# Mutating a nanobody against a Nocardia RelE/ParE family toxin

The target was a type II toxin-antitoxin system RelE/ParE family toxin from Nocardia: MRDTTAAKLVQFVGRPLDELRDFPAEAKDEAGHHIYLAQLGDTPPGSKAMPDIGRGVREIRIAENDGWFRVLYIAELKGRVWVLHCFQKKSNQIPKTAKDMGIKRYKLAVDEAKEL

The starting binder was a 124-residue nanobody: QVKLEESGGGSVQTGGSLRLTCAASGRTSNVKAMGWFRQAPGKEREFVSGISLRRPLAGYADSVKGRFTISRDNAKNTVDLQMNSLKPEDTAIYYCAAALLPIVSNTAELYDYWGQGTQVTVSS

Backbone model:
Amino acid sequence: MRDTTAAKLVQFVGRPLDELRDFPAEAKDEAGHHIYLAQLGDTPPGSKAMPDIGRGVREIRIAENDGWFRVLYIAELKGRVWVLHCFQKKSNQIPKTAKDMGIKRYKLAVDEAKEL
Amino acid sequence: QVKLEESGGGSVQTGGSLRLTCAASGRTSNVKAMGWFRQAPGKEREFVSGISLRRPLAGYADSVKGRFTISRDNAKNTVDLQMNSLKPEDTAIYYCAAALLPIVSNTAELYDYWGQGTQVTVSS
């Protein structure tokens, strides 16, 4: 028997896998859950649209371990979810450096998607 | 740490079926996802299927969708790959892989542990 829903695969652009591995354990588990929802085509609760970074980009928002953790991703591109950047922030506003990294990796993801 | 052992490989004719099993042992409590990759002679290793051990989520390569089904048995720490309607192009060594993140991805770098592989041969 097929185990549940066939889902969009996750693609990592640049080094966000390493960045995600640096999250504390509870934040990693929460990120995994939110990414799971995105893989099903759902909108993770509490996520925010980030059109300044690119079309279809959203920010997963996690509060764990006295910190605020974020995952920037493209919700749908060539049938996949594309993770762009994973980071911790000190306030609710996205830091300029994280936004700039998101924009850079968004452009890389679009280029990589052309070859799928 | 985590040891993966594949079984169920063998030879079948085109149109046949095989069921692969991967058994995980050792410090398995941190394993959050498992998957199957394959490698044919002279080709790069490619993703076949993956499954979350924490969530009801499975993913498949386009070339196997509708023919292969991945399933898990958390009590036995096993993952199975049911392969139906096999074709000669499915001939490869099939590797089980395990990840410490609960993400189903075709990115091999995600997977921290790998089995030794089991041969699947599909004849015309």
């Amino acid at each position: 028997m097929r185990d549940t829903t066939a889902a969009k695969l996750v693609q990592f652009v640049g080094r966000p896998l390493d960045e995600l591995r640096d999250f504390p354990a509870e934040a990693k588990d929460e990120a995994g859950h939110h990414i799971y929802l995105a893989q099903l085509g759902d909108t993770p609760p509490g996520s925010k649209a980030m059109p300044d970074i690119g079309r279809g980009v959203r920010e997963i928002r996690i509060a764990e371990n006295d910190g605020w953790f974020r995952v920037l991703y493209i919700a749908e591109l060539k049938g996949r979810v594309w993770v762009l950047h994973c980071f911790q922030k000190k306030s609710n506003q996205i830091p300029k450096t994280a936004k700039d990294m998101g924009i850079k990796r968004y452009k890389l993801a679009v280029d990589e998607a052309k070859e799928l | 740490q985590v040891k993966l052992e594949e079984s169920g490989g063998g030879s079948v004719q085109t149109g046949g079926s095989l069921r692969l099993t991967c058994a995980a042992s050792g410090r398995t409590s941190n394993v959050k996802a498992m998957g199957w990759f394959r490698q044919a002679p002279g080709k790069e290793r490619e993703f076949v299927s993956g499954i979350s051990l924490r969530r009801p989520l499975a993913g498949y390569a386009d070339s196997v969708k509708g023919r292969f089904t991945i399933s898990r048995d958390n009590a036995k720490n096993t993952v199975d790959l049911q392969m139906n309607s096999l074709k000669p192009e499915d001939t490869a060594i099939y590797y089980c892989a395990a990840a410490l993140l609960p993400i189903v991805s075709n990115t091999a770098e995600l997977y921290d542990y790998w089995g030794q592989g089991t041969q699947v041969t599909v004849s015309s």

The site comprised the target's N-terminal loop (M1 to L9), a strand (V10 to F12), helical residues between L17 and L40, and R80 in another loop. Numbering is sequential along each chain, and all mutations were in the nanobody. All structures and binding effects described here were computed, not measured.

## Round 1. S105I

S105, in CDR3, hydrogen-bonded to the backbone of target V10. The S105I variant was predicted to bind far worse than the starting design, which remained the working design. It could not be placed reliably on the target, perhaps because isoleucine is bulkier and lacks serine's hydroxyl.

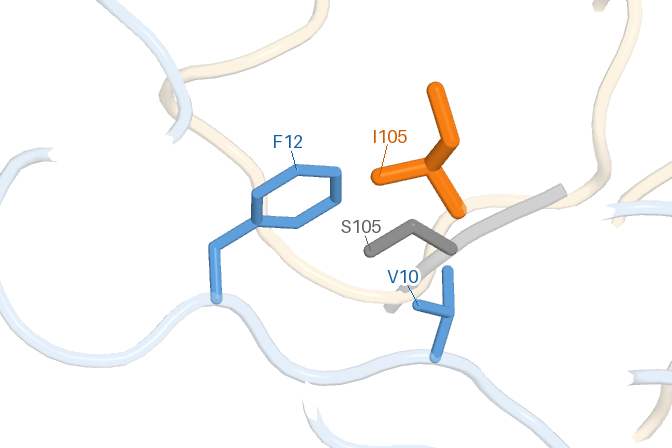
S105I near target V10 and F12, with the old side chain gray, the new one orange and target residues blue. Each close-up shows one of several predicted models, with close polar atoms joined by dashes; a bond that most other predictions lack is treated as absent in the text.

## Round 2. S105N/T107W

Beside S105 and its bond to target V10, T107 only grazed target V10 and F12. Under S105N/T107W, predicted binding was worse, and the pair was dropped. N105 kept the hydrogen bond and W107 lay against F12. Either larger side chain may have fitted the strand poorly.

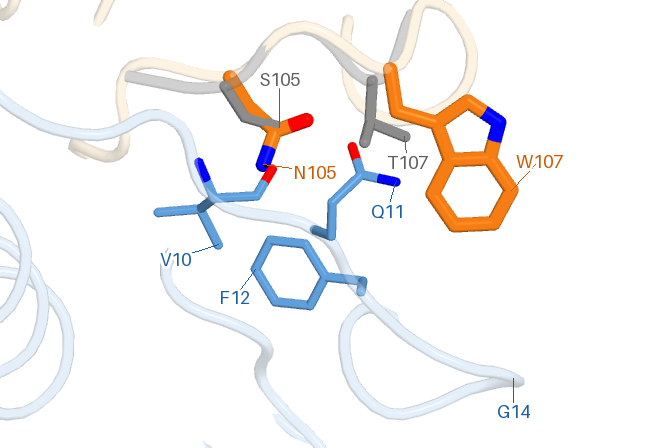
S105N/T107W near target V10, Q11 and F12.

## Round 3. P56N/G59P/L101A/N106F

In CDR2, P56 rested on target Y36 and G59 brushed target A7 and L9. In CDR3, L101 met target L20 and K28, and N106 met target L9. Modelled engagement was reduced relative to the working design, and the set was discarded. P59 and F106 contacted L9, and F106 reached target R80, but N56 hardly met Y36 and A101 made no lasting contact. The lost helix packing may have outweighed the gains.

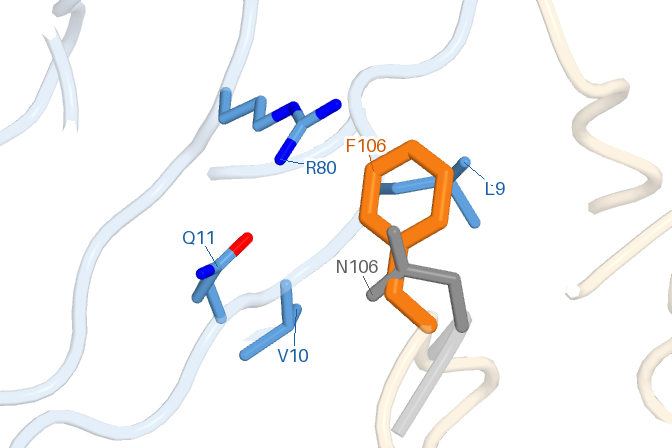
N106F near target L9, Q11 and R80.

## Round 4. I103V/N106G/E109L/L110H

I103 lay against target V10, F12 and I35, and N106 against target L9. E109 and L110 touched target L17 and made backbone hydrogen bonds to target R21, with E109 near the like-charged target D18. According to the structural model, the mutations left binding about the same, and they were not kept. Packing on V10, L9 and L17 thinned, possibly offset by removal of the charge repulsion and a new backbone bond from binder V104 to V10.

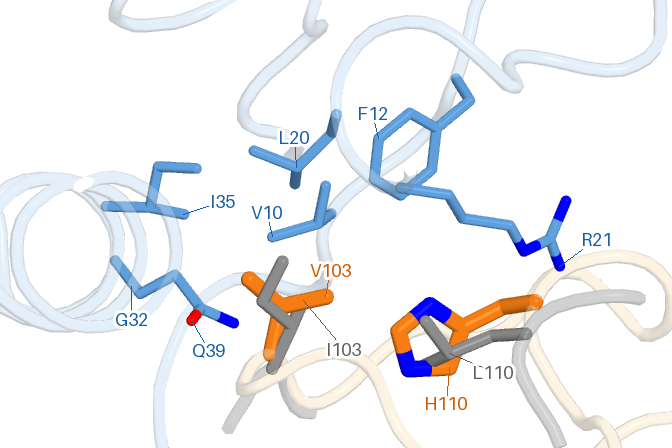
I103V/L110H near target V10, F12, R21 and I35.

## Round 5. N106V

N106 had rested on target L9. The N106V variant was predicted to bind far better and became the working design. V106 contacted target L9, Q11 and R80. It and binder V104 formed backbone hydrogen bonds with target V10, while binder T107 bonded to the backbone of target F12 and met its side chain. Valine is β-branched and favors extended conformations, so it probably helped CDR3 pair with the target strand.

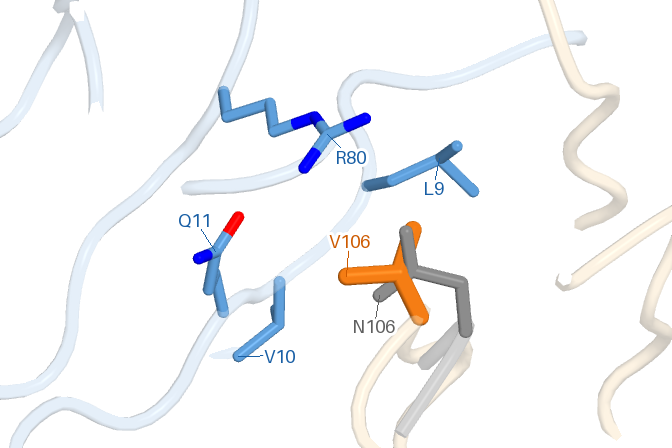
N106V near target L9, V10, Q11 and R80.

## Round 6. L57E

L57, in CDR2, sat among target A7, Y36, Q39 and L40. Under L57E, computed binding was far worse, so leucine stayed. E57 hydrogen-bonded to Y36 and touched target T5 and L40, but lost A7 and Q39. Placing a charge on this largely nonpolar patch probably cost more than the bond repaid.

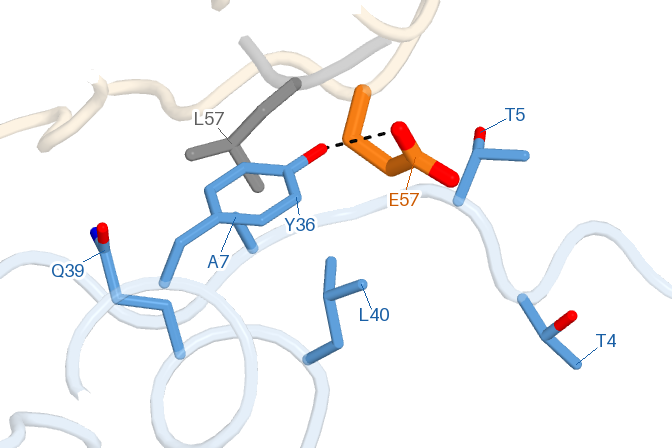
L57E near target T5, A7, Y36, Q39 and L40.

## Round 7. Y111F

Y111, in CDR3, had only marginal contact with target R21. Y111F reduced predicted engagement and was set aside. F111 had no persistent target contact, and binder P102 left target G32, but these small changes did not clearly explain the result.

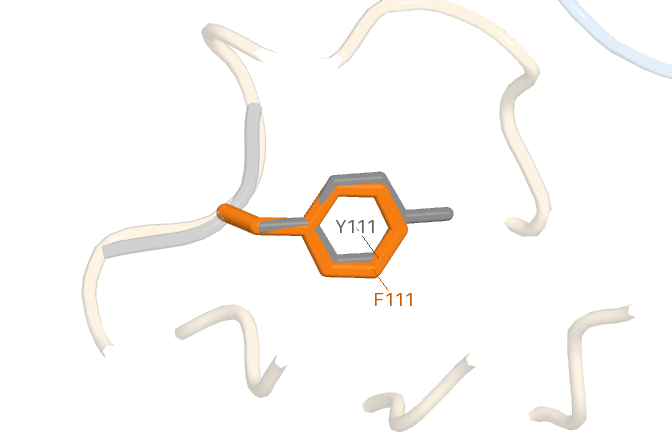
Y111F, with no target residue close enough to be drawn.

## Round 8. R55T/S105L

R55 hydrogen-bonded to target H33 and lay against H33 and Y36, while S105 touched target V10 and bonded to its backbone. According to the model, R55T/S105L greatly decreased binding, and it was discarded. No dependable complex emerged. The loss of the serine recalled round 1, although R55T could also have contributed.

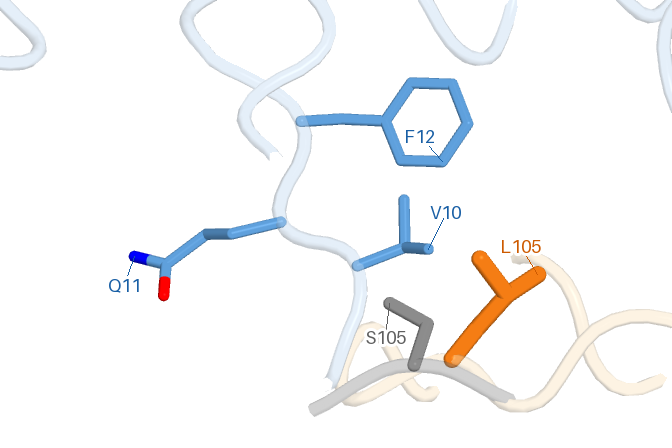
S105L near target V10, Q11 and F12.

## Round 9. T107N/L110F

T107 touched target F12 and bonded to its backbone, and L110 touched target L17 and made a backbone bond to target R21. The T107N/L110F variant was expected to bind better and became the working design. These contacts all survived, and F110 and binder S105 now also met F12. Aromatic packing across F12 and L17 was a plausible cause, though neither mutation was tested alone.

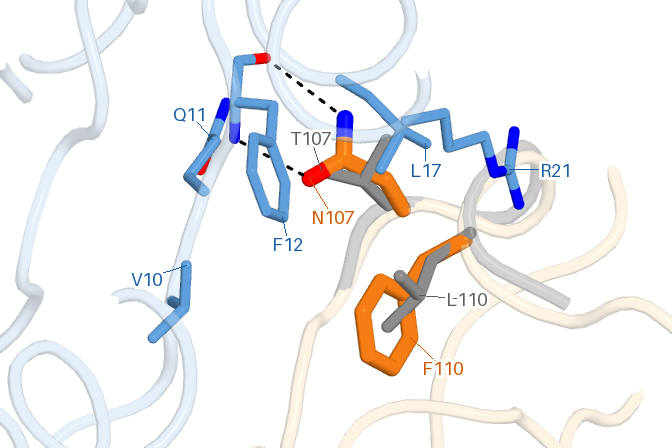
T107N/L110F near target F12, L17 and R21.

## Round 10. L53I/A58T

L53 had no lasting target contact, while A58 paired through its backbone with target T5 and A7. Under L53I/A58T, predicted binding was essentially unaffected, and the working design stood. I53 stayed clear of the target. T58 kept the pairing and added a bond to the T5 backbone, perhaps balanced by the loss of a salt bridge between binder K32 and target D29.

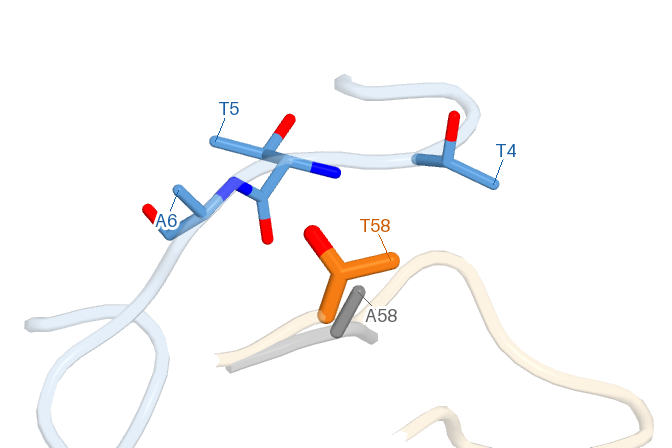
A58T near target T4, T5 and A6.

## Round 11. V106W

V106 contacted target L9, Q11 and R80 and paired with the backbone of target V10. V106W reduced modelled engagement, so valine stayed. W106 retained the pairing, L9 and R80, but exchanged Q11 for packing on V10, and the K32 salt bridge was again lost. The large indole probably suited the strand less well than compact valine.

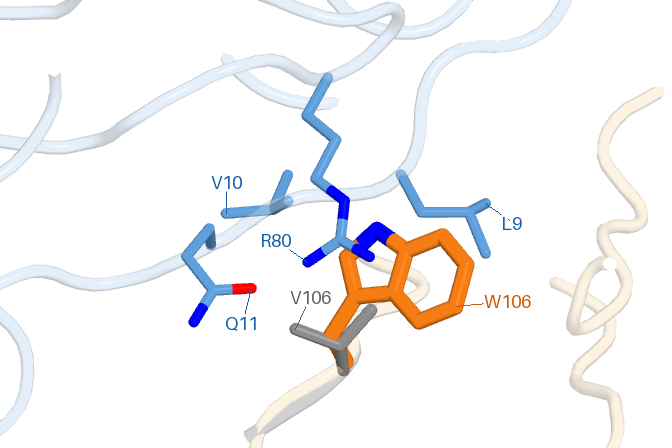
V106W near target L9, V10, Q11 and R80.

## Round 12. S105L

S105 now touched target V10 and F12 while bonding to the V10 backbone. According to the model, S105L greatly decreased binding, and it was dropped. L105 still touched both residues, but the hydrogen bond vanished and binder I103 lost V10. With rounds 1, 2 and 8, this suggested that the position needed both small size and a hydrogen-bonding group.

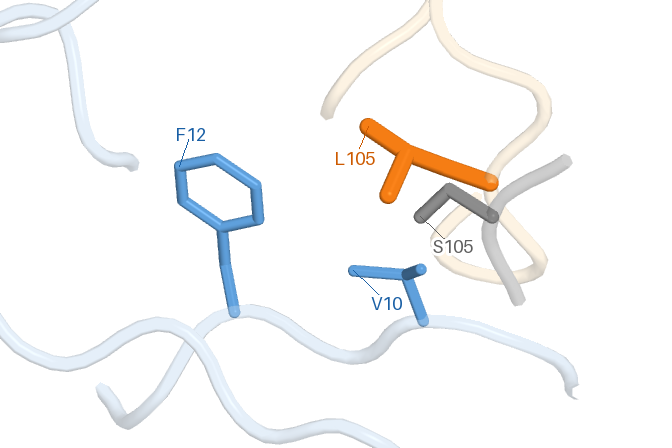
S105L near target V10 and F12.

## Round 13. L57N/L101I/I103W/F110Y

L57 touched target A7, Y36 and Q39, and L101 touched target L20 and K28. I103 sat among target V10, F12, G32, I35 and Y36, while F110 covered target F12 and L17 and bonded to target R21. This variant was predicted to bind far worse and was discarded. I101 kept leucine's contacts, N57 lost A7 but bonded to Q39, and W103 extended to target L20, A31 and V83. Backbone bonds from Y110 to R21 and binder V104 to Q39 were missing. Tryptophan may have displaced CDR3, but its effect was not isolated.

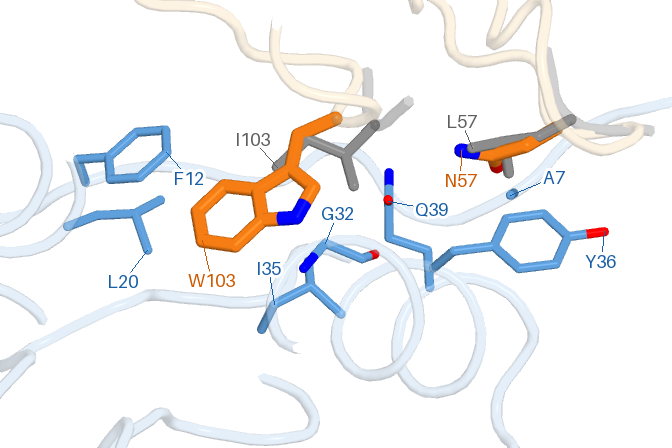
L57N/I103W near target A7, F12, L20, I35, Y36 and Q39.

## Round 14. A58V/L101I

A58 paired with target T5 and A7, and L101 met target L20 and K28. Under A58V/L101I, computed binding was about the same, and neither mutation was kept. I101 preserved its contacts, whereas V58 merely skimmed target T4, T5 and A7, suggesting that this pairing contributed little here.

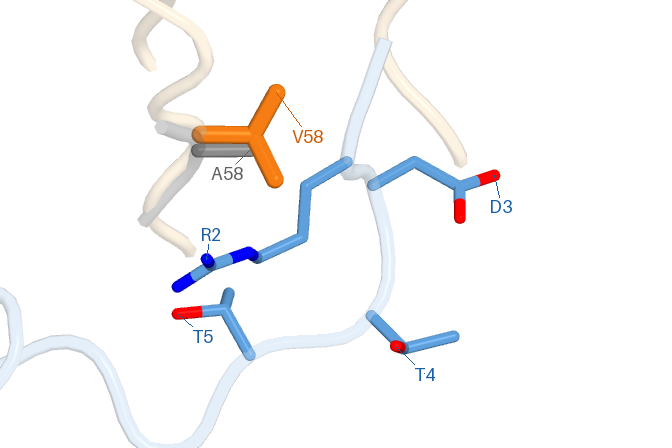
A58V near target D3, T4 and T5.

## Round 15. A58T

A58, with its backbone bonds to target T5 and A7, was next mutated alone. Predicted engagement under A58T was comparable to that of the working design, which was retained. T58 only brushed A7, the K32 salt bridge was lost, and binder P102 regained target G32. The contrast with round 10 suggested that the target's N-terminal loop was loosely positioned.

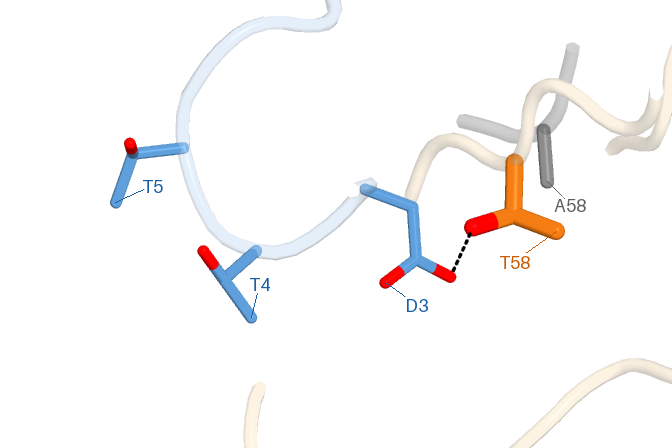
A58T near target D3, T4 and T5.

## Round 16. L53I/R55L/L57G/A58T

L53 made no stable contact, and R55 bonded to target H33 and touched target Y36. L57 met target A7, Y36 and Q39, and A58 paired with target T5 and A7. According to the model, the mutations increased binding, and they were carried forward.

I53 remained off the interface, and L55 kept Y36 but not H33. The G57 backbone bonded to target D3, and T58 touched D3 while pairing with T5 and A7. Binder P56 gained T5 and a backbone bond to Y36, and framework T69 reached target R2, although K32, L101 and S105 lost contacts. Because L53I/A58T had been neutral, R55L, L57G or both probably mattered, perhaps with help from T58. Glycine may have made room for the target's N-terminus without introducing a charge as glutamate had.

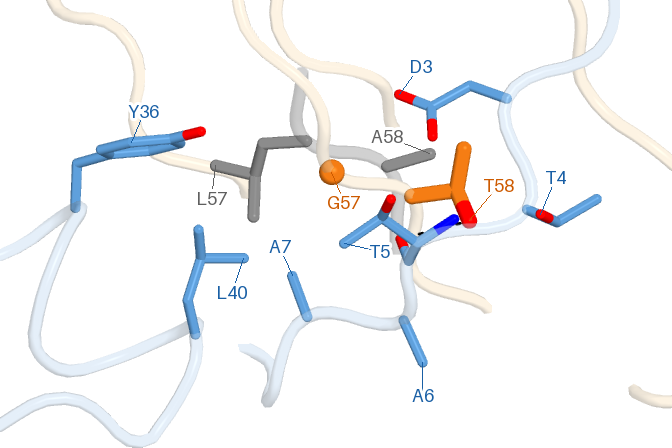
L57G/A58T near target D3, T5, A7 and Y36.

## The final design

The best design carried L53I/R55L/L57G/A58T/N106V/T107N/L110F, and was predicted to bind far better than the start, through a confidently modelled interface.

Its sequence was: QVKLEESGGGSVQTGGSLRLTCAASGRTSNVKAMGWFRQAPGKEREFVSGISIRLPGTGYADSVKGRFTISRDNAKNTVDLQMNSLKPEDTAIYYCAAALLPIVSVNAEFYDYWGQGTQVTVSS

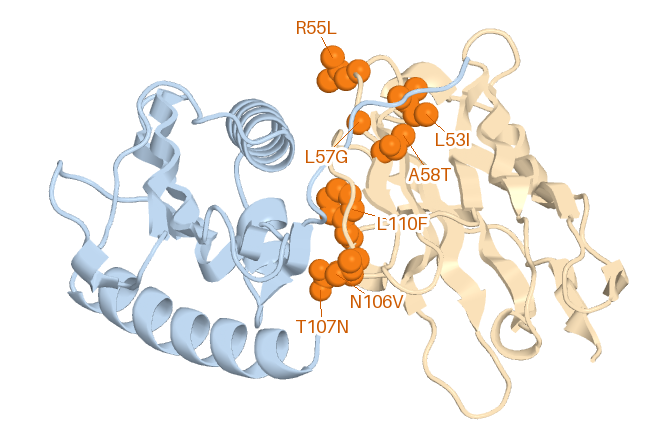
The final complex, with the target pale blue, the binder pale orange and side chains that differ from the start as orange spheres.

## What the target wants from a binder

The predictions favored a CDR3 paired with the target strand from V10 to F12, with a small hydrogen-bonding serine at binder position 105 and a compact, β-branched valine at 106. Around this core, I103 covered target V10, G32 and I35, and F110, introduced together with N107, bridged target F12 and L17. Target R21 was held by the backbones of binder E109 and F110 and a salt bridge from D112.

In CDR2, the predictions favored L55, P56, G57 and T58 as a group, lying against target Y36 and bonding to the N-terminal loop mainly through backbone atoms. Position 58 tolerated alanine, threonine or valine.

They disfavored larger hydrophobic residues at 105, tryptophan at 106, glutamate at 57 and, for unclear reasons, phenylalanine at 111. Tryptophans at 103 and 107 appeared only in combinations predicted to bind worse, so the case against them was less certain.